Interviewer: What surface does this binder cover?

Designer: A strand edge and the neighbouring hydrophobic patch, bordered by arginines, on a bacterial Pleckstrin homology domain-containing protein from Streptosporangiaceae. Structures and outcomes alike are predictions, with no measurements behind them.

Interviewer: The target reads: MFQVEIRDGMLVLRHEPWTRLLVGRARTSVPLAAIREVRLVPAPLAEARGLRRGLVVSGFLKVGVWTGLDGVKRLICARRAPGVRIILHRRITGIDELVLSVGDAERLRARIAGVSA

The starting 70-residue minibinder reads: FLEGLEGLSVSEIARRAREEFRKFKEAHPHGSKRKVRFRLFLDGEEVSFEEEVTEAAAEAFTDAIFASSA

The two are predicted to dock like this:
Amino acid sequence: MFQVEIRDGMLVLRHEPWTRLLVGRARTSVPLAAIREVRLVPAPLAEARGLRRGLVVSGFLKVGVWTGLDGVKRLICARRAPGVRIILHRRITGIDELVLSVGDAERLRARIAGVSA
Amino acid sequence: FLEGLEGLSVSEIARRAREEFRKFKEAHPHGSKRKVRFRLFLDGEEVSFEEEVTEAAAEAFTDAIFASSA
Repeated sequence: MFQVEIRDGMLVLRHEPWTRLLVGRARTSVPLAAIREVRLVPAPLAEARGLRRGLVVSGFLKVGVWTGLDGVKRLICARRAPGVRIILHRRITGIDELVLSVGDAERLRARIAGVSA
Repeated sequence: FLEGLEGLSVSEIARRAREEFRKFKEAHPHGSKRKVRFRLFLDGEEVSFEEEVTEAAAEAFTDAIFASSA
């Protein structure tokens, strides 16, 4: 699993070794001010569409940076677990959305909302 | 990237992933098996393979991919 931190106005994802290759970076950092919305999603695997770079294990895992047919660029770290869909300002971050399976999605959403005031 | 994985070809990464998948297949041999497709897209290339594995084996593999290296 990747690790999530919120520090100094930033949401930081630290990618595990396999994931680093698939997403093309060791860490993903976005300003909390660049977050437009955080949605709880029960099935992050279903949210990922279109593959440009990454790994799919059918029905179990999707990891990578994906651009859908709608042109939406998503960083995906999803498995058979609930998570969040984080909507971003594309021009600030270079990415439209983060789609993540996380262990406590409600807590993560609350932390983002509570810190970004 | 801090690991040696960055220098590997798509085929070599897929080969290592298949070896790793096989270990979990051997560790979880009991129960109903299903076809699970592995698809790797990197640098404009795609490599894929299928394995017949239990759900337990596939879950263990995805957990290991996300596991801390500590």

How do they fit together?

Designer: The binder's first strand pairs with target G54, V56 and S58. Its first helix meets target W18 and L21, while its second covers target F60 and L61 and forms salt bridges with R79 and R80.

Interviewer: Imagine the start with F1Y+L42V. How would affinity compare?

Designer: Predicted affinity is comparable, so the start stays. Either ring at the binder's N-terminus rests against target R20. The shorter strand residue V42 loses target L21 and only grazes R53, with no evident net cost.

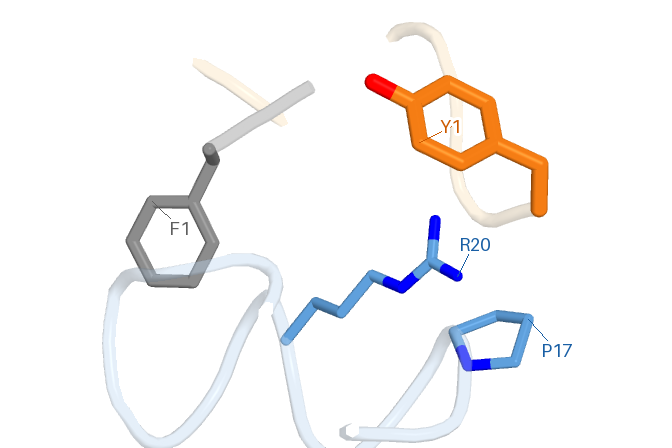
F1Y near target P17 and R20, with the old binder laid onto the new pose, the old side chain gray, the new orange and the target's residues blue. Only one of the repeated predictions is pictured each time, with dashes for its possible hydrogen bonds; the text counts only contacts that most of the models share.

Interviewer: Does A17M+A70Q qualify as an improvement?

Designer: It does; predicted binding rises sharply, making this the best design so far. In the first helix, A17 hardly reaches target W18, whereas methionine lies against both W18 and L55. Filling that hydrophobic space probably matters more than the tail edit, since neither residue at 70 makes steady contact, but the edits aren't separated.

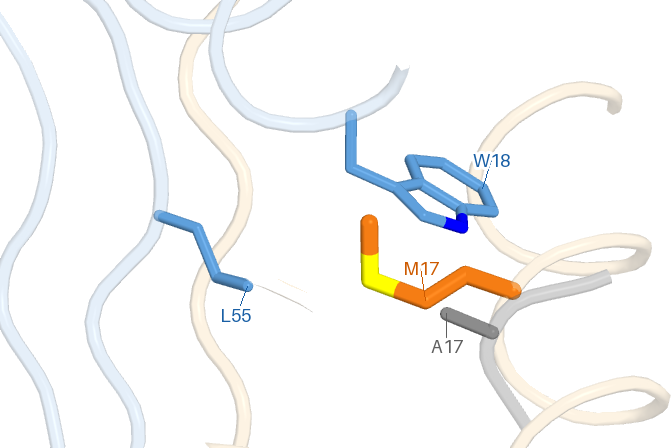
A17M beside target W18 and L55.

Interviewer: How does V36F+S68D alter recognition?

Designer: Predicted recognition worsens greatly. Strand position 36 still touches target F60, but neighbouring binder R37 loses a hydrogen bond to target S58. In the tail, D68 touches target M1 without serine's hydrogen bond. A bulky ring may disturb the strand, though either edit could be responsible.

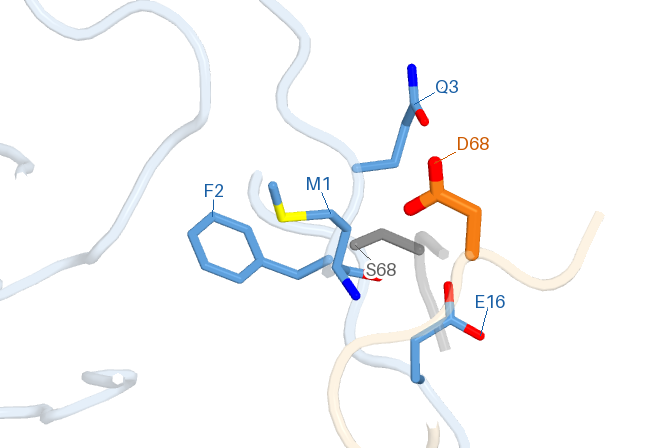
S68D among target M1, F2, Q3 and E16.

Interviewer: How would F38Y+F61Y compare with the best design so far?

Designer: Its predicted affinity is lower. Strand residue Y38 keeps target V57, while Y61 in the second helix loses phenylalanine's light contact with target L55 and V57. Hydroxyl groups may suit this greasy patch poorly.

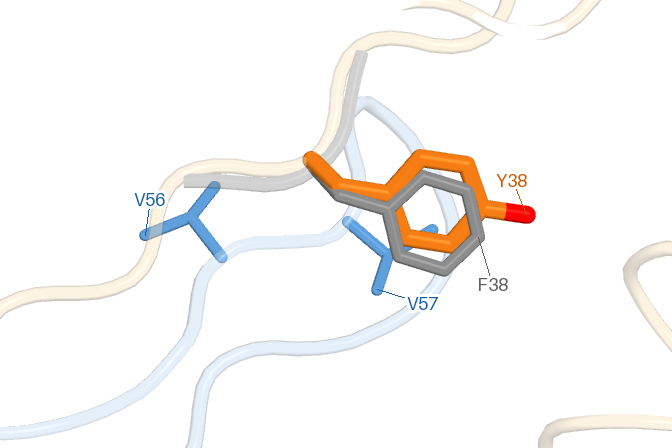
F38Y beside target V56 and V57.

Interviewer: My budget only covers improvements. Does T62W+A67H qualify?

Designer: No, predicted binding goes down. Helix position 62 trades target R79 for V57 and F60, and loop residue H67 gains hydrogen bonds to target M1 and E16. Those additions don't explain the decline; perhaps tryptophan is too large here.

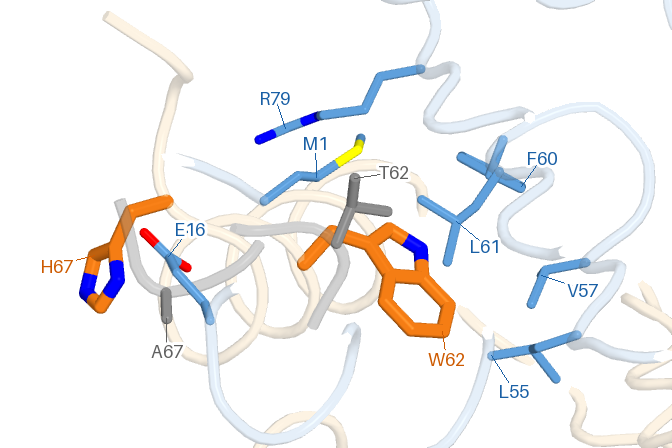
T62W+A67H with target M1, E16, V57, F60, L61 and R79.

Interviewer: What does F38V+R39T do to recognition?

Designer: Modelled recognition is about the same, so neither edit is kept. V38 still touches target V57, and T39 preserves the backbone bond to target V56. Both are beta-branched residues, which generally suit strands.

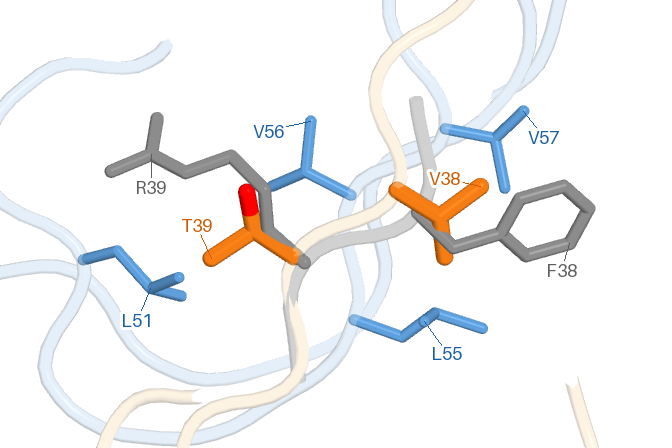
F38V+R39T with target L51, L55, V56 and V57.

Interviewer: Suppose the edits are D43Q+E59I?

Designer: Expected affinity is roughly unchanged. Loop position 43 loses its faint contact with target R53. Helix residue I59 keeps target F60 but gives up the salt bridges to R79 and R80, suggesting these are dispensable or offset by new contacts elsewhere.

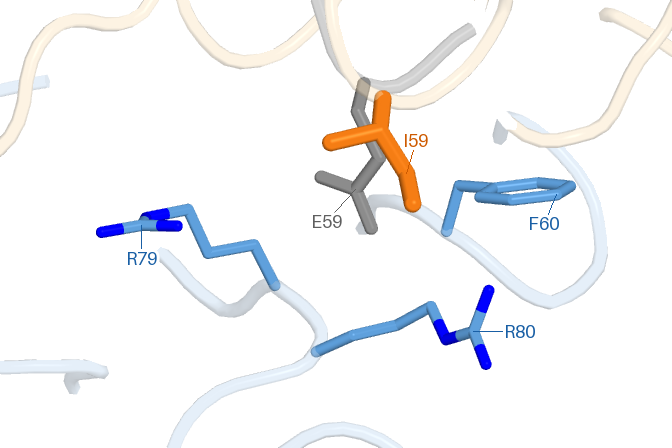
E59I near target F60, R79 and R80.

Interviewer: Does S68L earn a place?

Designer: No, predicted binding is flat. The tail loses serine's hydrogen bond to target M1, while binder F66 gains a backbone bond to target F2, possibly compensating.

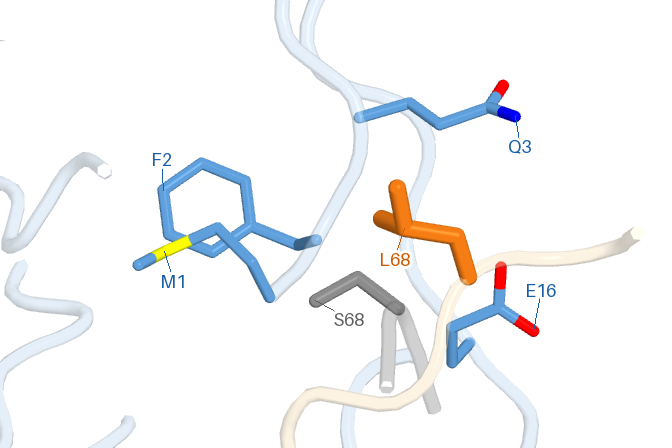
S68L among target M1, F2, Q3 and E16.

Interviewer: How does F38M+T62W affect recognition?

Designer: It is predicted to worsen greatly. M38 retains target V57, but W62 leaves target L61 and R79 for F60. Both variants containing T62W decline, which casts suspicion on its bulk without isolating it.

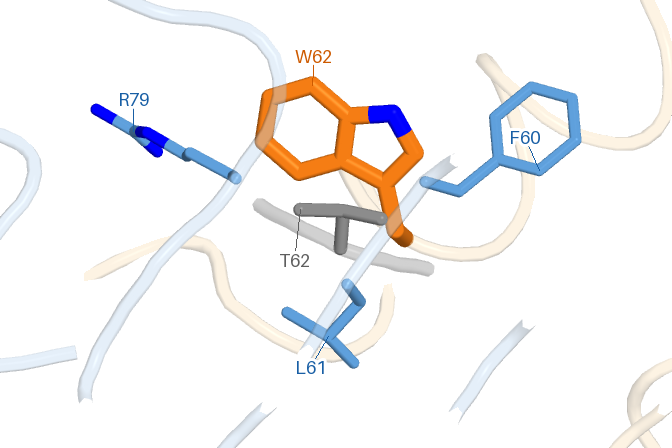
T62W beside target F60, L61 and R79.

Interviewer: Picture M17L+I65V. Where does affinity land?

Designer: At about the same predicted level. Leucine covers target W18 and L55 as methionine does. At the second helix's end, V65 keeps target W18 but loses L61 and a hydrogen bond to T19, while the tail gains backbone bonds to target M1 and F2.

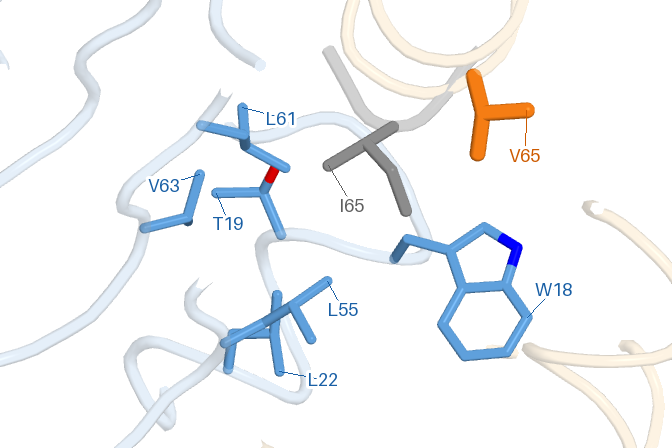
I65V with target W18, T19, L55 and L61.

Interviewer: Would F1M+R37M fit my budget?

Designer: No, computed binding stays level. The binder's first residue lets go of target W18. Position 37 keeps its hydrogen bonds to target S58, which use the binder's backbone and so needn't depend on arginine.

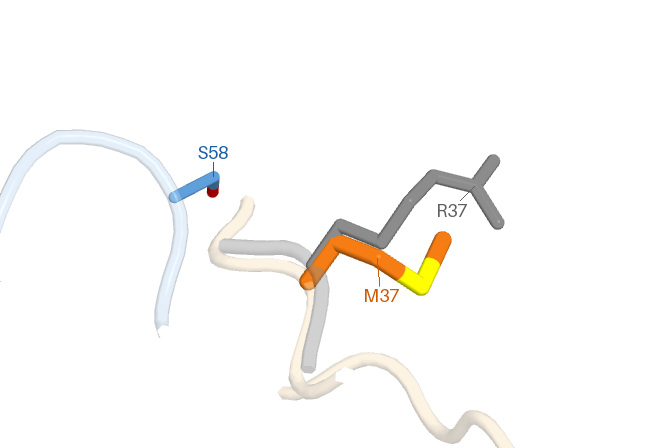
R37M beside target S58.

Interviewer: What happens to recognition with R39P+A67K?

Designer: It deteriorates sharply in the prediction. K67, like alanine, only brushes target E16. P39 touches target V56 and retains a backbone bond there, so these contacts explain little. Proline lacks an amide hydrogen and restricts the backbone, which plausibly strains strand pairing.

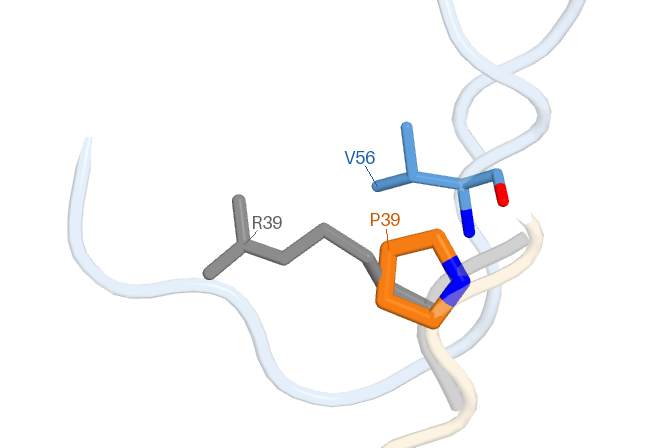
R39P beside target V56.

Interviewer: How would a version with F38V+I65A compare?

Designer: Predicted affinity is higher, and both edits join the best design so far. V38 holds target V57. A65 keeps target W18, loses L61 and T19, and gains a backbone bond to target M1. Since F38V changes little alongside R39T, I suspect alanine lets the helix end settle better.

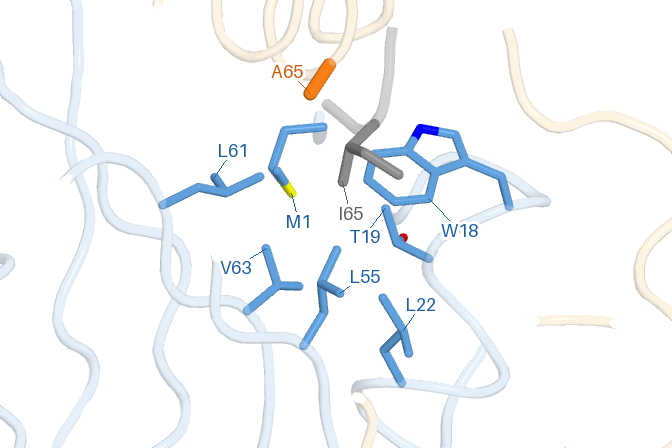
I65A with target M1, W18, T19 and L61.

Interviewer: Does R39S make the cut?

Designer: Yes, predicted binding goes up, and it carries forward. The backbone bond to target V56 persists, and the only addition puts binder R34 near the like-charged target R80. The contacts don't explain this gain.

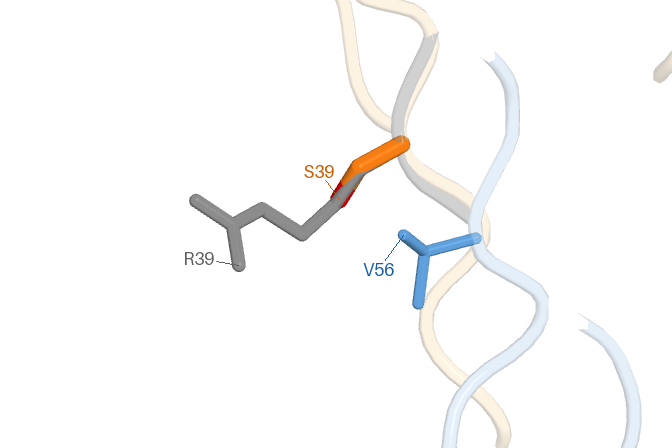
R39S beside target V56.

Interviewer: Does R37V alter recognition?

Designer: Predicted recognition is essentially unchanged, so arginine stays. Valine maintains the pairing with target S58 and adds another backbone-mediated bond there, again suggesting that the main chain does the work.

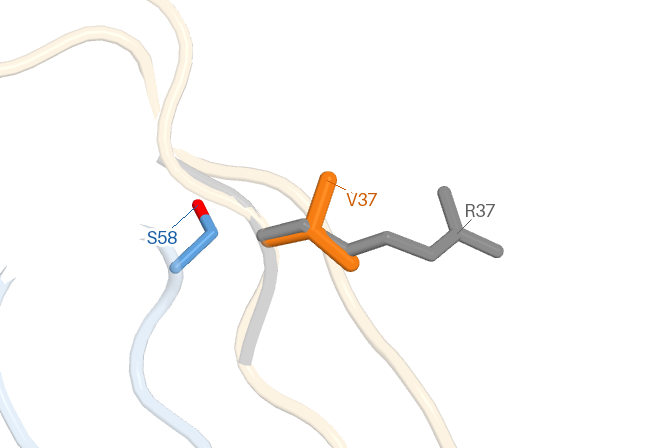
R37V beside target S58.

Interviewer: Imagine changing only A65I. How does affinity compare?

Designer: It is predicted to be far lower. Isoleucine still touches target W18, but the backbone bond to target M1 disappears, and other binder residues lose contacts with target L21, R79 and S101. This isolates position 65, where extra bulk probably shifts the helix.

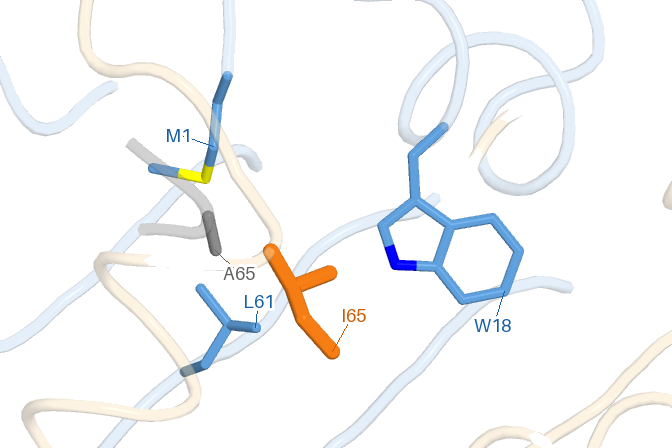
A65I with target M1, W18 and L61.

Interviewer: Is L5R+E59P worth the budget?

Designer: No, predicted binding falls steeply, and no reliable bound arrangement emerges. Beforehand, loop residue L5 touches target L21, and E59 meets target F60, R79 and R80. A charge at a hydrophobic contact or a proline within a helix could each be responsible.

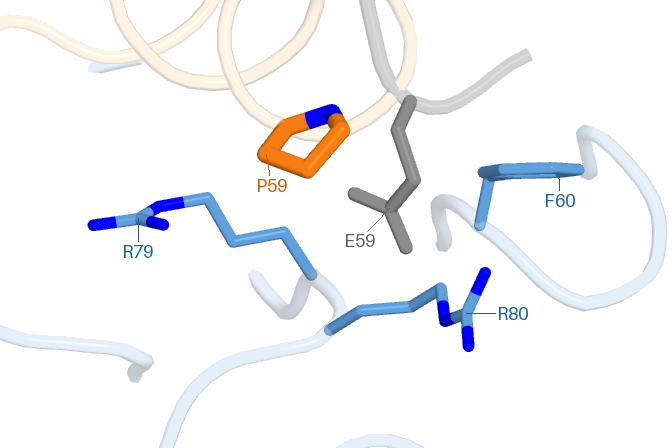
E59P with target F60, R79 and R80.

Interviewer: How does T62S change recognition?

Designer: Hardly at all in the prediction, so threonine stays. Serine exchanges contacts with target L61 and R79 for contact with F60 and a hydrogen bond to its backbone. Either small hydroxyl side chain seems to fit.

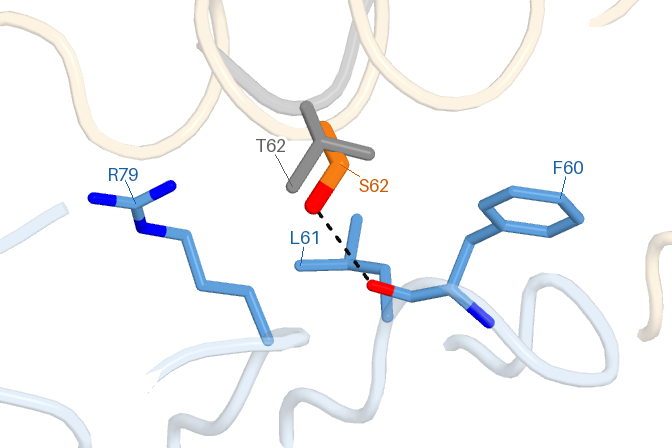
T62S beside target F60, L61 and R79.

Interviewer: Where would V36H+R37Y put affinity?

Designer: Much lower, by prediction. H36 keeps target F60, and both new residues hydrogen-bond to target S58, but binder F61 and T62 lose target V57 and L61, respectively. As with the V36F variant, a ring at 36 may disturb the fit, though neither variant isolates it.

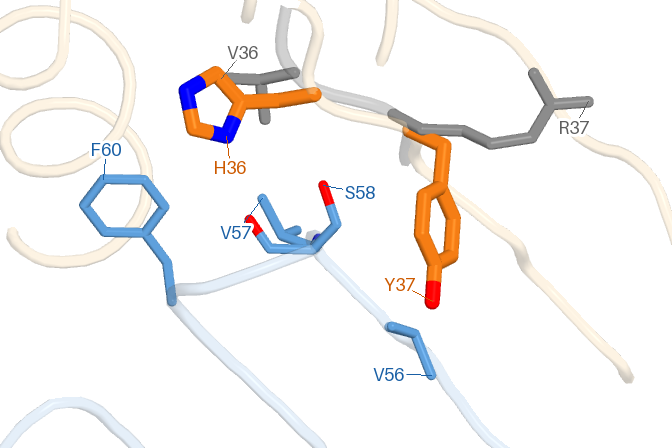
V36H+R37Y with target V56, V57, S58 and F60.

Interviewer: Which design ranks best overall?

Designer: The one carrying A17M+F38V+R39S+I65A+A70Q, predicted to bind far better than the start: FLEGLEGLSVSEIARRMREEFRKFKEAHPHGSKRKVRVSLFLDGEEVSFEEEVTEAAAEAFTDAAFASSQ

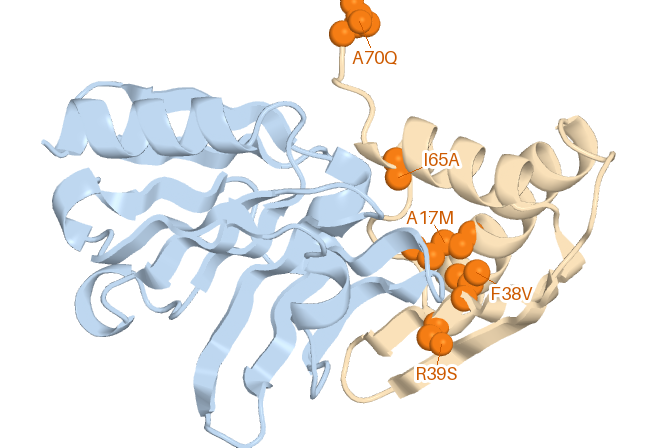
The whole final complex, with the target pale blue, the binder pale orange and side chains differing from the start as orange spheres.

Interviewer: What does this target want from a binder?

Designer: The predictions favor a strand whose positions 37, 39 and 41 pair with target S58, V56 and G54. Position 37 tolerates arginine, methionine or valine, while 39 prefers serine to arginine. Valines at 36 and 38 suit target F60 and V57.

In the helices, they favor methionine or leucine at 17 against target L55, threonine or serine at 62, and alanine at 65 beside target W18. Binder F61 and F66 supply further hydrophobic contact, and acidic residues face target R79 and R80, though the salt bridges from binder E59 appear replaceable.

They argue against restoring isoleucine at 65. Less certainly, because those edits come in pairs, they disfavor rings at 36, tyrosines at 38 and 61, tryptophan at 62, and proline within the pairing strand or second helix.